The target is a DUF3211 domain-containing protein from unclassified Sulfolobus.

Target sequence: MRNRETEYQLFEVINVKPLIVKFSVKDENITLMFYLIPNLVRIEKDQVVSVVSSAIFSVFSDKPRFDDMCDPRKFINKTPIIPEITTIDEGGTEIRVNDKKIIKIKAKITNINVYSDLRDNLGNPCVNVSWIQSINVE

Starting binder sequence: QVQLQESGGGLVQPGGSLRLSCAASGSISGVPQSGWYRQAPGKQREPVAISTSGGSTAYAEPVKGRFTISRDNAQNKVYLQMNSLKPEDTAVYYCWLLEFGEIRPSWGQGTQVTVSS

Modelled complex:
Amino acid sequence: MRNRETEYQLFEVINVKPLIVKFSVKDENITLMFYLIPNLVRIEKDQVVSVVSSAIFSVFSDKPRFDDMCDPRKFINKTPIIPEITTIDEGGTEIRVNDKKIIKIKAKITNINVYSDLRDNLGNPCVNVSWIQSINVE
Amino acid sequence: QVQLQESGGGLVQPGGSLRLSCAASGSISGVPQSGWYRQAPGKQREPVAISTSGGSTAYAEPVKGRFTISRDNAQNKVYLQMNSLKPEDTAVYYCWLLEFGEIRPSWGQGTQVTVSS
């Protein structure tokens, strides 16, 4: 019978720098700031490190406007715009695990769906963000 | 942490005008977005106006053509000029600023505007 012991580790967040990307939709220039927030850190006996993180992001449009509110149920009936993304800053979150090891986690955005006819409460376009995480142990 | 204080509210007759002011505790230069919300009694807060650092503005439909948002970076203030006021404009008006690098805006405490005969 194969068993693995998995323990959650104590950690301290040293630094949270946003991943910053820019894109354009119909002459509207949009900046997205994306933050990785680590929730759980695990180390297996073979020293495989995994980090479970939450993502928080904000969107700034240079041409905000009011329209129908963001509602995921409305995405089904709307065709998104999928823009080309420019990375301005790769960002990253640094954590210290068990007062010893420094780990840096980074996100990479793989796709952004823009629903430019839907707006949040600050007039920015609604987006759906796809991303992956990478982990670097120093 | 920017702190915000609204002023300029009061009682005004229909068709009148008011100018709301929002004083920030720190520099508003480079603040990418700012705006105004309002909340009438028994209703949810609703957007009124947005201004960007680049000079773009947006207005909620009920106030278009009557309200004008502006900012004064030298005095660290945001303004809302309200003309042709109607009874349905009666609400507490809140200013907000969204600083670069922040996820959520900073909000003021609100100023009461009452439009009544």

The structures described here, like every change in binding, were computed and not measured.

The first variant of the starting nanobody, which served as the current lead, carried three mutations: alanine 58 to isoleucine and tyrosine 59 to serine, both in the second binding loop (CDR2), and leucine 98 to glycine in the third (CDR3). Binder residues are counted straight along the chain shown, not by an antibody numbering scheme. Together the three mutations were expected to weaken the complex with the target severely, so the lead stayed as it was. In the lead, the binder's Leu98 packed against the target's Phe60, while Ala58 made only marginal contact with the target's Pro64, Arg65 and Phe66, and Tyr59 only grazed Phe66. The variant gave no trustworthy placement on the target, so its own contacts cannot be read. Glycine has no side chain with which to cover Phe60, which may have contributed, but the three effects cannot be separated.

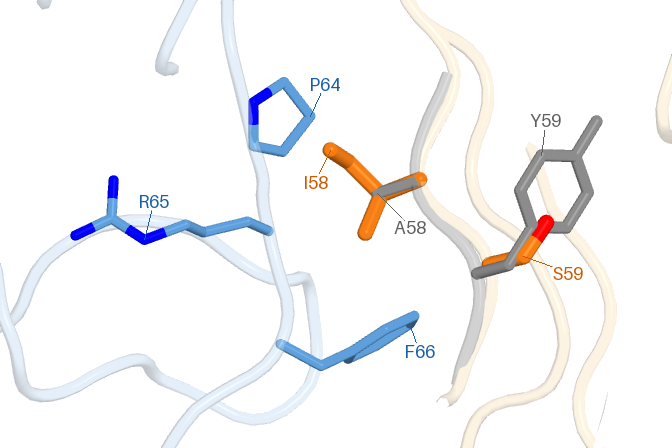
Alanine 58 to isoleucine and tyrosine 59 to serine, with the old side chains in gray, the new ones in orange and the target's Pro64, Arg65 and Phe66 in blue; the variant is laid onto the earlier design's pose. Each close-up shows one of several predicted models, with close polar atoms joined by dashes; some don't hold up in repeat predictions, and the text doesn't count them.

The second variant combined proline 32 to isoleucine, in the first binding loop (CDR1), with glutamate 99 to aspartate and glycine 101 to phenylalanine in CDR3. By prediction, this triple mutant looked like a large step backward, and it was not carried forward. In the current lead, Pro32 packed on the target's Phe60, Glu99 lay at the edge of that same ring, and Gly101 made a hydrogen bond through its backbone to the target's Tyr35. None of these contacts could be confirmed in the variant, whose placement was unreliable. One plausible difficulty is the bulk of phenylalanine where glycine had been, though no single mutation can be blamed.

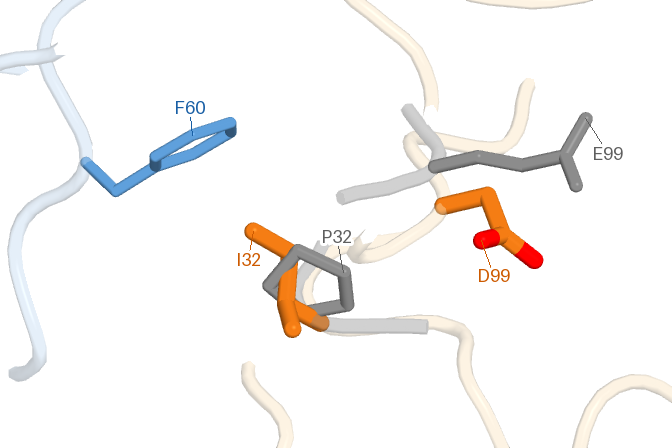
Proline 32 to isoleucine and glutamate 99 to aspartate beside the target's Phe60, with the variant laid onto the earlier design's pose.

The next variant had a single mutation, glutamine 33 to leucine, in CDR1. It was predicted to leave binding to the target about unchanged, and the current lead was kept. The side chain of Gln33 had formed hydrogen bonds to the backbone of the target's Ser61 and to the target's Asn124. Leu33 cannot form such bonds; it packed on Phe60 instead. A likely reading is that the greasy contact with Phe60 roughly paid for the lost polar ones.

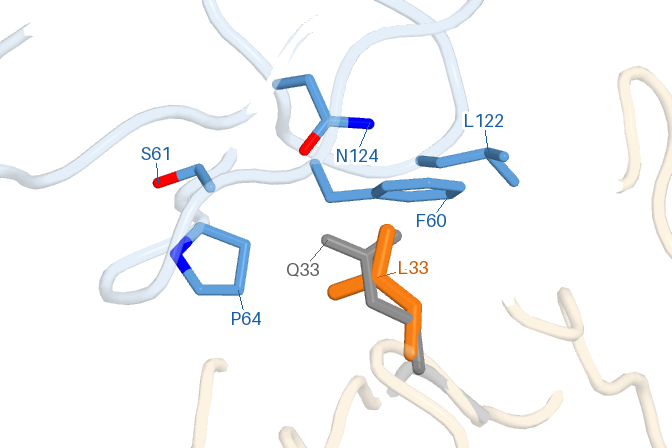
Glutamine 33 to leucine, shown with the target's Phe60, Ser61, Pro64, Leu122 and Asn124.

The following variant changed isoleucine 50 to valine, in CDR2. In the modelled ranking this mutation was a gain for binding, and the variant became the current lead. Ile50 had packed on the target's Pro64, Phe66 and Leu122; the slightly smaller Val50 kept the first two and gave up Leu122. Other parts of the binder shifted in compensation: Thr52 now also packed on Asp62, Phe100 reached Phe60, and the backbone of Glu102 formed a hydrogen bond to Ser58, while Leu98 lost its firm packing on Phe60. The smaller side chain may have let the surrounding loops settle more closely, which would explain a gain despite one lost contact at position 50 itself.

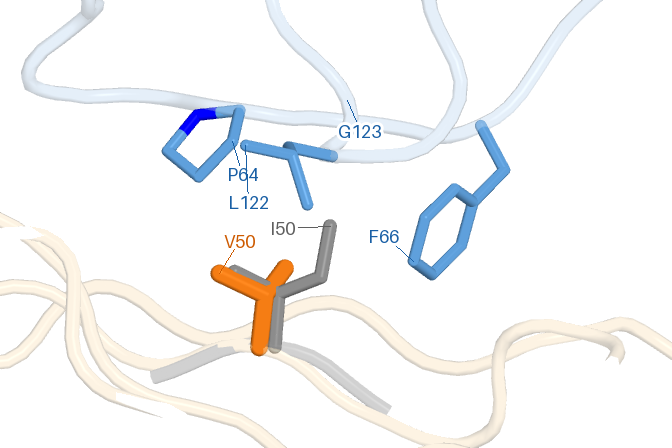
Isoleucine 50 to valine, shown with the target's Pro64, Phe66, Leu122 and Gly123.

Attention then moved to CDR3, where phenylalanine 100 was changed to tyrosine. Bearing this substitution, the binder was predicted to bind the target more strongly, and it replaced the current lead. Before and after, the residue packed on the target's Ile20, Met33 and Phe60. Tyrosine keeps the aromatic ring of phenylalanine and adds a polar hydroxyl group, but no new contact was seen for it, so the listed contacts do not explain the improvement.

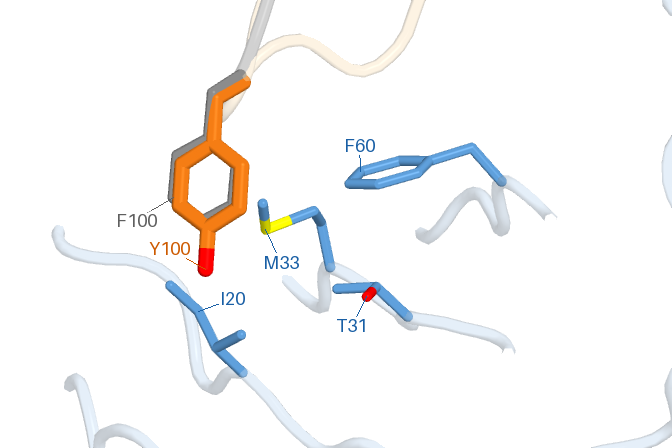
Phenylalanine 100 to tyrosine, shown with the target's Ile20, Thr31, Met33 and Phe60.

The same position was tested again, this time with tyrosine 100 to aspartate. The mutation was expected to weaken the complex with the target by a large margin, and the current lead stood. Tyr100 had packed on the target's Ile20, Met33 and Phe60; Asp100 held no lasting contact with the target at all. Nearby, the binder's Ile103 also lost its packing on Phe57. Aspartate is small and negatively charged, so it probably could not replace an aromatic ring against these largely hydrophobic neighbors.

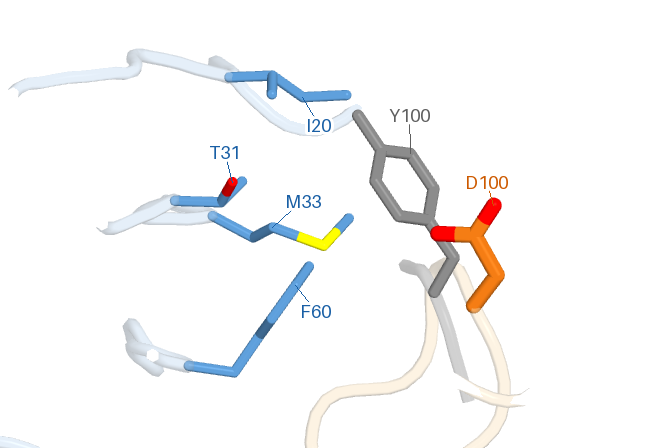
Tyrosine 100 to aspartate, shown with the target's Ile20, Thr31, Met33 and Phe60.

Next came isoleucine 103 to phenylalanine, further along CDR3. The mutant looked, in the predictions, like a step backward, and it was set aside. In the current lead, Ile103 packed on the target's Tyr35, Ile56, Phe57 and Ser58. Phe103 retained Tyr35 and Ile56 but lost the other two. Both side chains are hydrophobic, so the likelier problem is size or shape: the larger ring seems to have fitted this patch less fully.

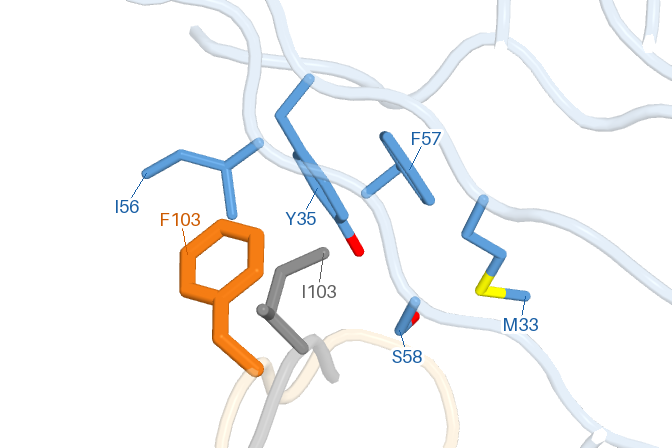
Isoleucine 103 to phenylalanine, shown with the target's Met33, Tyr35, Ile56, Phe57 and Ser58.

In CDR1, proline 32 was then changed to phenylalanine as a single mutation. It was predicted to weaken binding to the target greatly, and the current lead was retained. Pro32 had packed on the target's Phe60. An aromatic side chain might seem a natural partner for that ring, yet the model could not place this variant with any assurance. Phenylalanine is much bulkier than proline, and a poor fit for that bulk is a reasonable suspicion, though the contacts cannot confirm it.

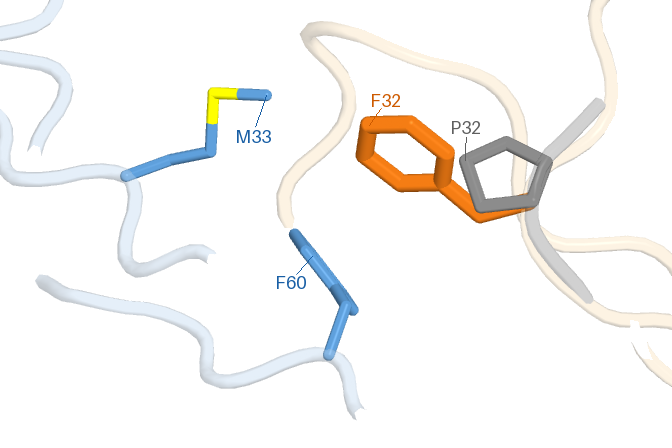
Proline 32 to phenylalanine, shown with the target's Met33 and Phe60.

Glutamine 33 to leucine was now tried a second time, on a lead that already carried Val50 and Tyr100. In this setting the mutation was, by prediction, a heavy loss for binding, and it was not adopted. Gln33 here packed on the target's Phe60 and also kept its side-chain hydrogen bonds to the backbone of Ser61 and to Asn124. The variant yielded no dependable interface to compare. Leucine cannot replace those hydrogen bonds, and since Gln33 already touched Phe60, there was perhaps less for it to gain than before. The lesson is that the value of a mutation depends on the residues around it.

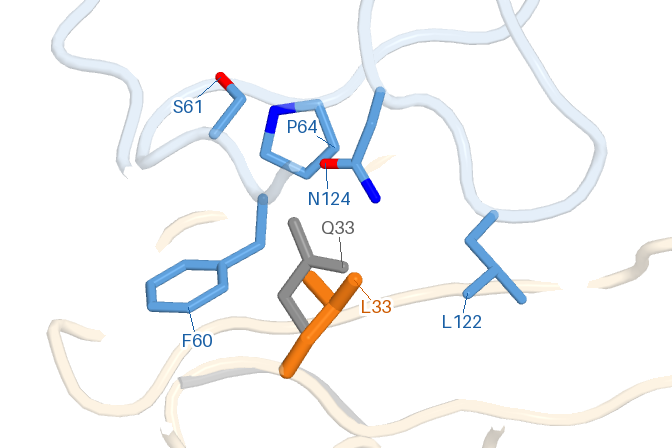
Glutamine 33 to leucine, shown with the target's Phe60, Ser61, Pro64, Leu122 and Asn124; the variant is laid onto the earlier design's pose.

The next variant carried threonine 52 to leucine, in CDR2. Bearing that substitution, the binder was predicted to bind the target far less strongly, so the current lead remained in place. Thr52 had packed on the target's Asp62 and Pro64. With Leu52 the predicted complex was too uncertain to interpret. Leucine is bulkier than threonine and lacks its hydroxyl group, which may suit it poorly to a site beside a charged aspartate.

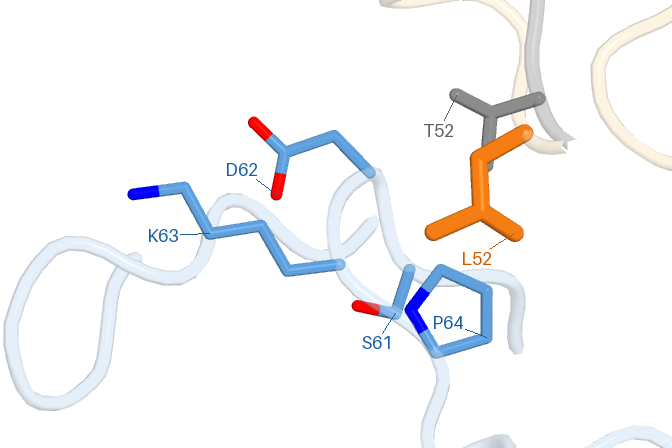
Threonine 52 to leucine, shown with the target's Ser61, Asp62, Lys63 and Pro64; the variant is laid onto the earlier design's pose.

Three mutations were then made together: proline 32 to aspartate in CDR1, with threonine 52 to glycine and tyrosine 59 to histidine in CDR2. The combination was expected to weaken the complex with the target drastically, and it was dropped. In the current lead, Pro32 packed on the target's Phe60, Thr52 on Asp62 and Pro64, and Tyr59 lightly met the edge of Phe66. No firm contact could be assigned to any of the replacements. Placing a negative charge against Phe60 and removing the side chain that faced Pro64 are both plausible causes, but the variant does not tell them apart.

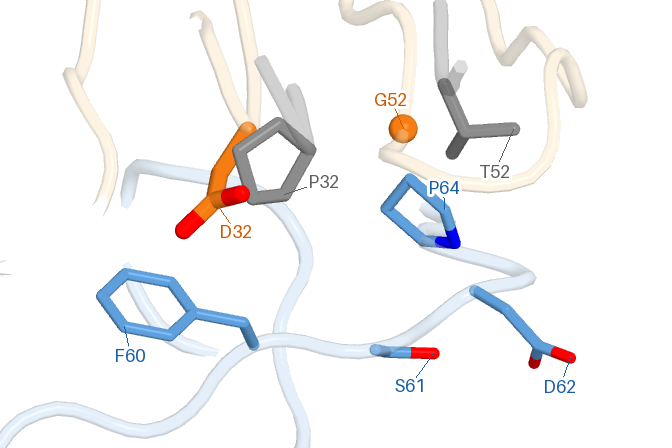
Threonine 52 to glycine and proline 32 to aspartate, shown with the target's Phe60, Ser61, Asp62 and Pro64.

Another triple variant followed: glutamine 33 to leucine, threonine 52 to histidine, and leucine 98 to methionine. In the predictions this mutant looked like an improvement, and it became the current lead. Leu33 gave up the hydrogen bonds of Gln33 but packed on the target's Phe60 and Pro64. His52 kept the contacts of Thr52 with Asp62 and Pro64. Met98 packed firmly on Phe60 and Leu122, which Leu98 had only brushed. Elsewhere, the binder's Ser56 gained packing on Lys63, and Ala58 exchanged Phe66 for Arg65; Tyr100 let go of Ile20, and Ile103 of Phe57. The fuller hydrophobic cover over Phe60, Pro64 and Leu122 probably helped, but the credit belongs to the set, not to any one member.

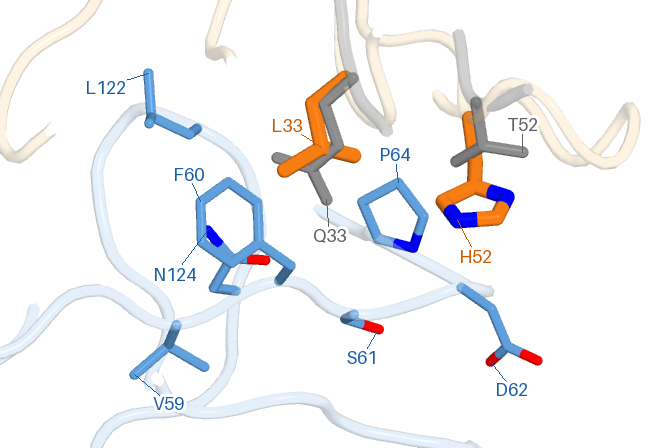
Glutamine 33 to leucine and threonine 52 to histidine, shown with the target's Val59, Phe60, Ser61, Asp62, Pro64, Leu122 and Asn124.

On this new lead, tyrosine 100 was changed to tryptophan. The mutation was predicted to leave binding to the target about unchanged, and the lead was not replaced. Tyr100 had packed on the target's Thr31, Met33 and Phe60; Trp100 kept Thr31 and Phe60 but not Met33. Both residues are aromatic, and that shared character may be why the exchange cost so little.

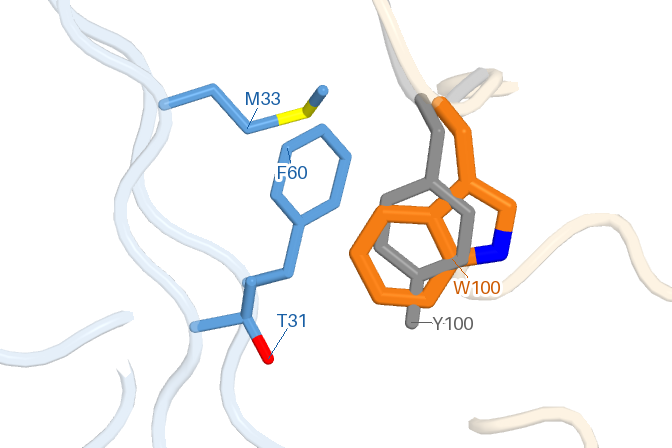
Tyrosine 100 to tryptophan, shown with the target's Thr31, Met33 and Phe60.

Tyrosine 100 to tryptophan was also tested alongside glycine 30 to asparagine, in CDR1, and glutamate 99 to aspartate. The trio was, as modelled, close to a non-event for binding, and the current lead was kept. Position 30 had no lasting contact with the target before or after. Residue 99 stayed at the margin of Phe60 in either form, as might be expected when one acid replaces another. Trp100 this time held all three of Tyr100's partners: Thr31, Met33 and Phe60. With so little altered at the interface, a similar ranking is unsurprising.

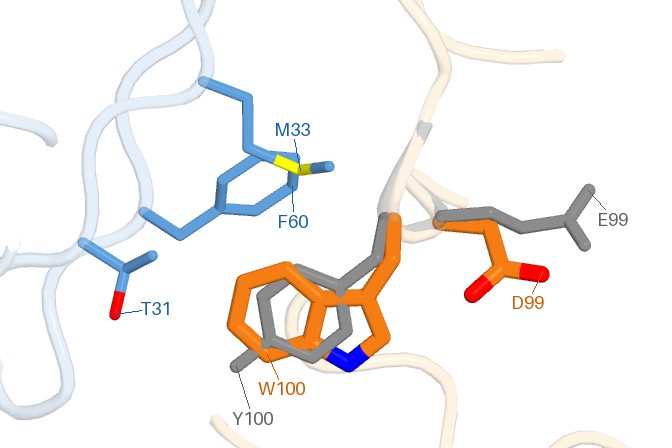
Tyrosine 100 to tryptophan and glutamate 99 to aspartate, shown with the target's Thr31, Met33 and Phe60.

Finally, isoleucine 103 to phenylalanine was repeated on the improved lead. Bearing this substitution, the binder was predicted to bind the target much less strongly, and the variant was rejected. Ile103 had packed on the target's Tyr35 and Ile56. In the variant the whole binder moved to a different placement, Phe103 had no settled contact with the target, and the backbone hydrogen bond from Gly101 to Tyr35 was lost. The larger ring was probably not accommodated in the original arrangement.

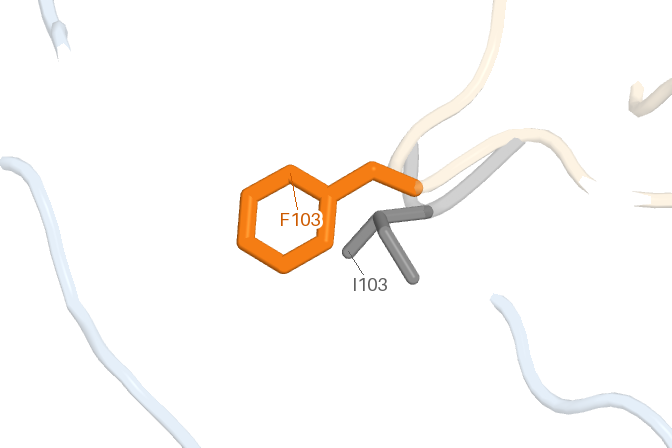
Isoleucine 103 to phenylalanine, with the old binder laid onto the new pose; no target residue is close enough to be drawn.

The best design overall was therefore the triple variant with Leu33, His52 and Met98, which also carried Val50 and Tyr100 from the earlier steps. It was predicted to bind far better than the starting design, with a confidently modelled interface, although whether it binds in reality is unknown.

Final binder sequence: QVQLQESGGGLVQPGGSLRLSCAASGSISGVPLSGWYRQAPGKQREPVAVSHSGGSTAYAEPVKGRFTISRDNAQNKVYLQMNSLKPEDTAVYYCWLMEYGEIRPSWGQGTQVTVSS

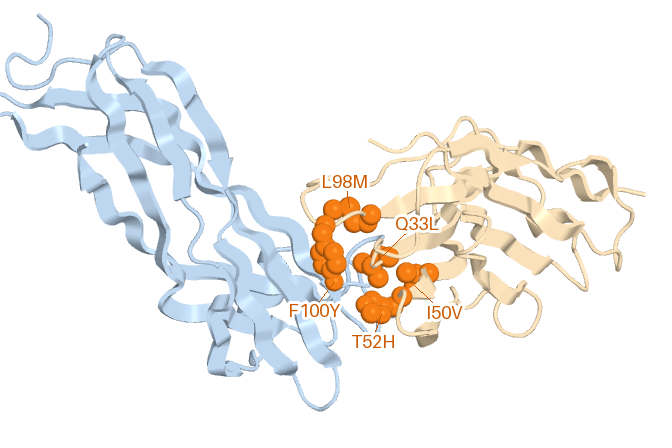
The whole final complex, with the target in pale blue, the binder in pale orange and the side chains that differ from the start as orange spheres.

What the predictions favor for this target is a snug, mostly hydrophobic surface centered on its Phe60, flanked by Met33, Pro64, Phe66 and Leu122. Binder position 100 needs an aromatic side chain: tyrosine ranked above phenylalanine, tryptophan about equaled tyrosine, and aspartate fared very badly. Position 103 favors isoleucine over phenylalanine, which lost ground both times. Position 32 is best left as proline; phenylalanine alone was strongly disfavored, and isoleucine and aspartate appeared only in failing combinations. At position 50, valine was preferred to isoleucine.

Other lessons are conditional. Leucine at position 33 was neutral at first, harmful later, and part of a gain only alongside His52 and Met98. At position 52, leucine alone was strongly disfavored, while histidine succeeded within that same set. Methionine at 98 is likewise supported only in that company. Gly101 is worth preserving for its backbone hydrogen bond to Tyr35, although its replacement was tested only among other changes. Above all, the predictions advise against putting a charge where an aromatic ring covers Phe60 and Met33, against adding bulk where the fit is already close, and against assuming that a mutation will behave the same way once its neighbors have changed.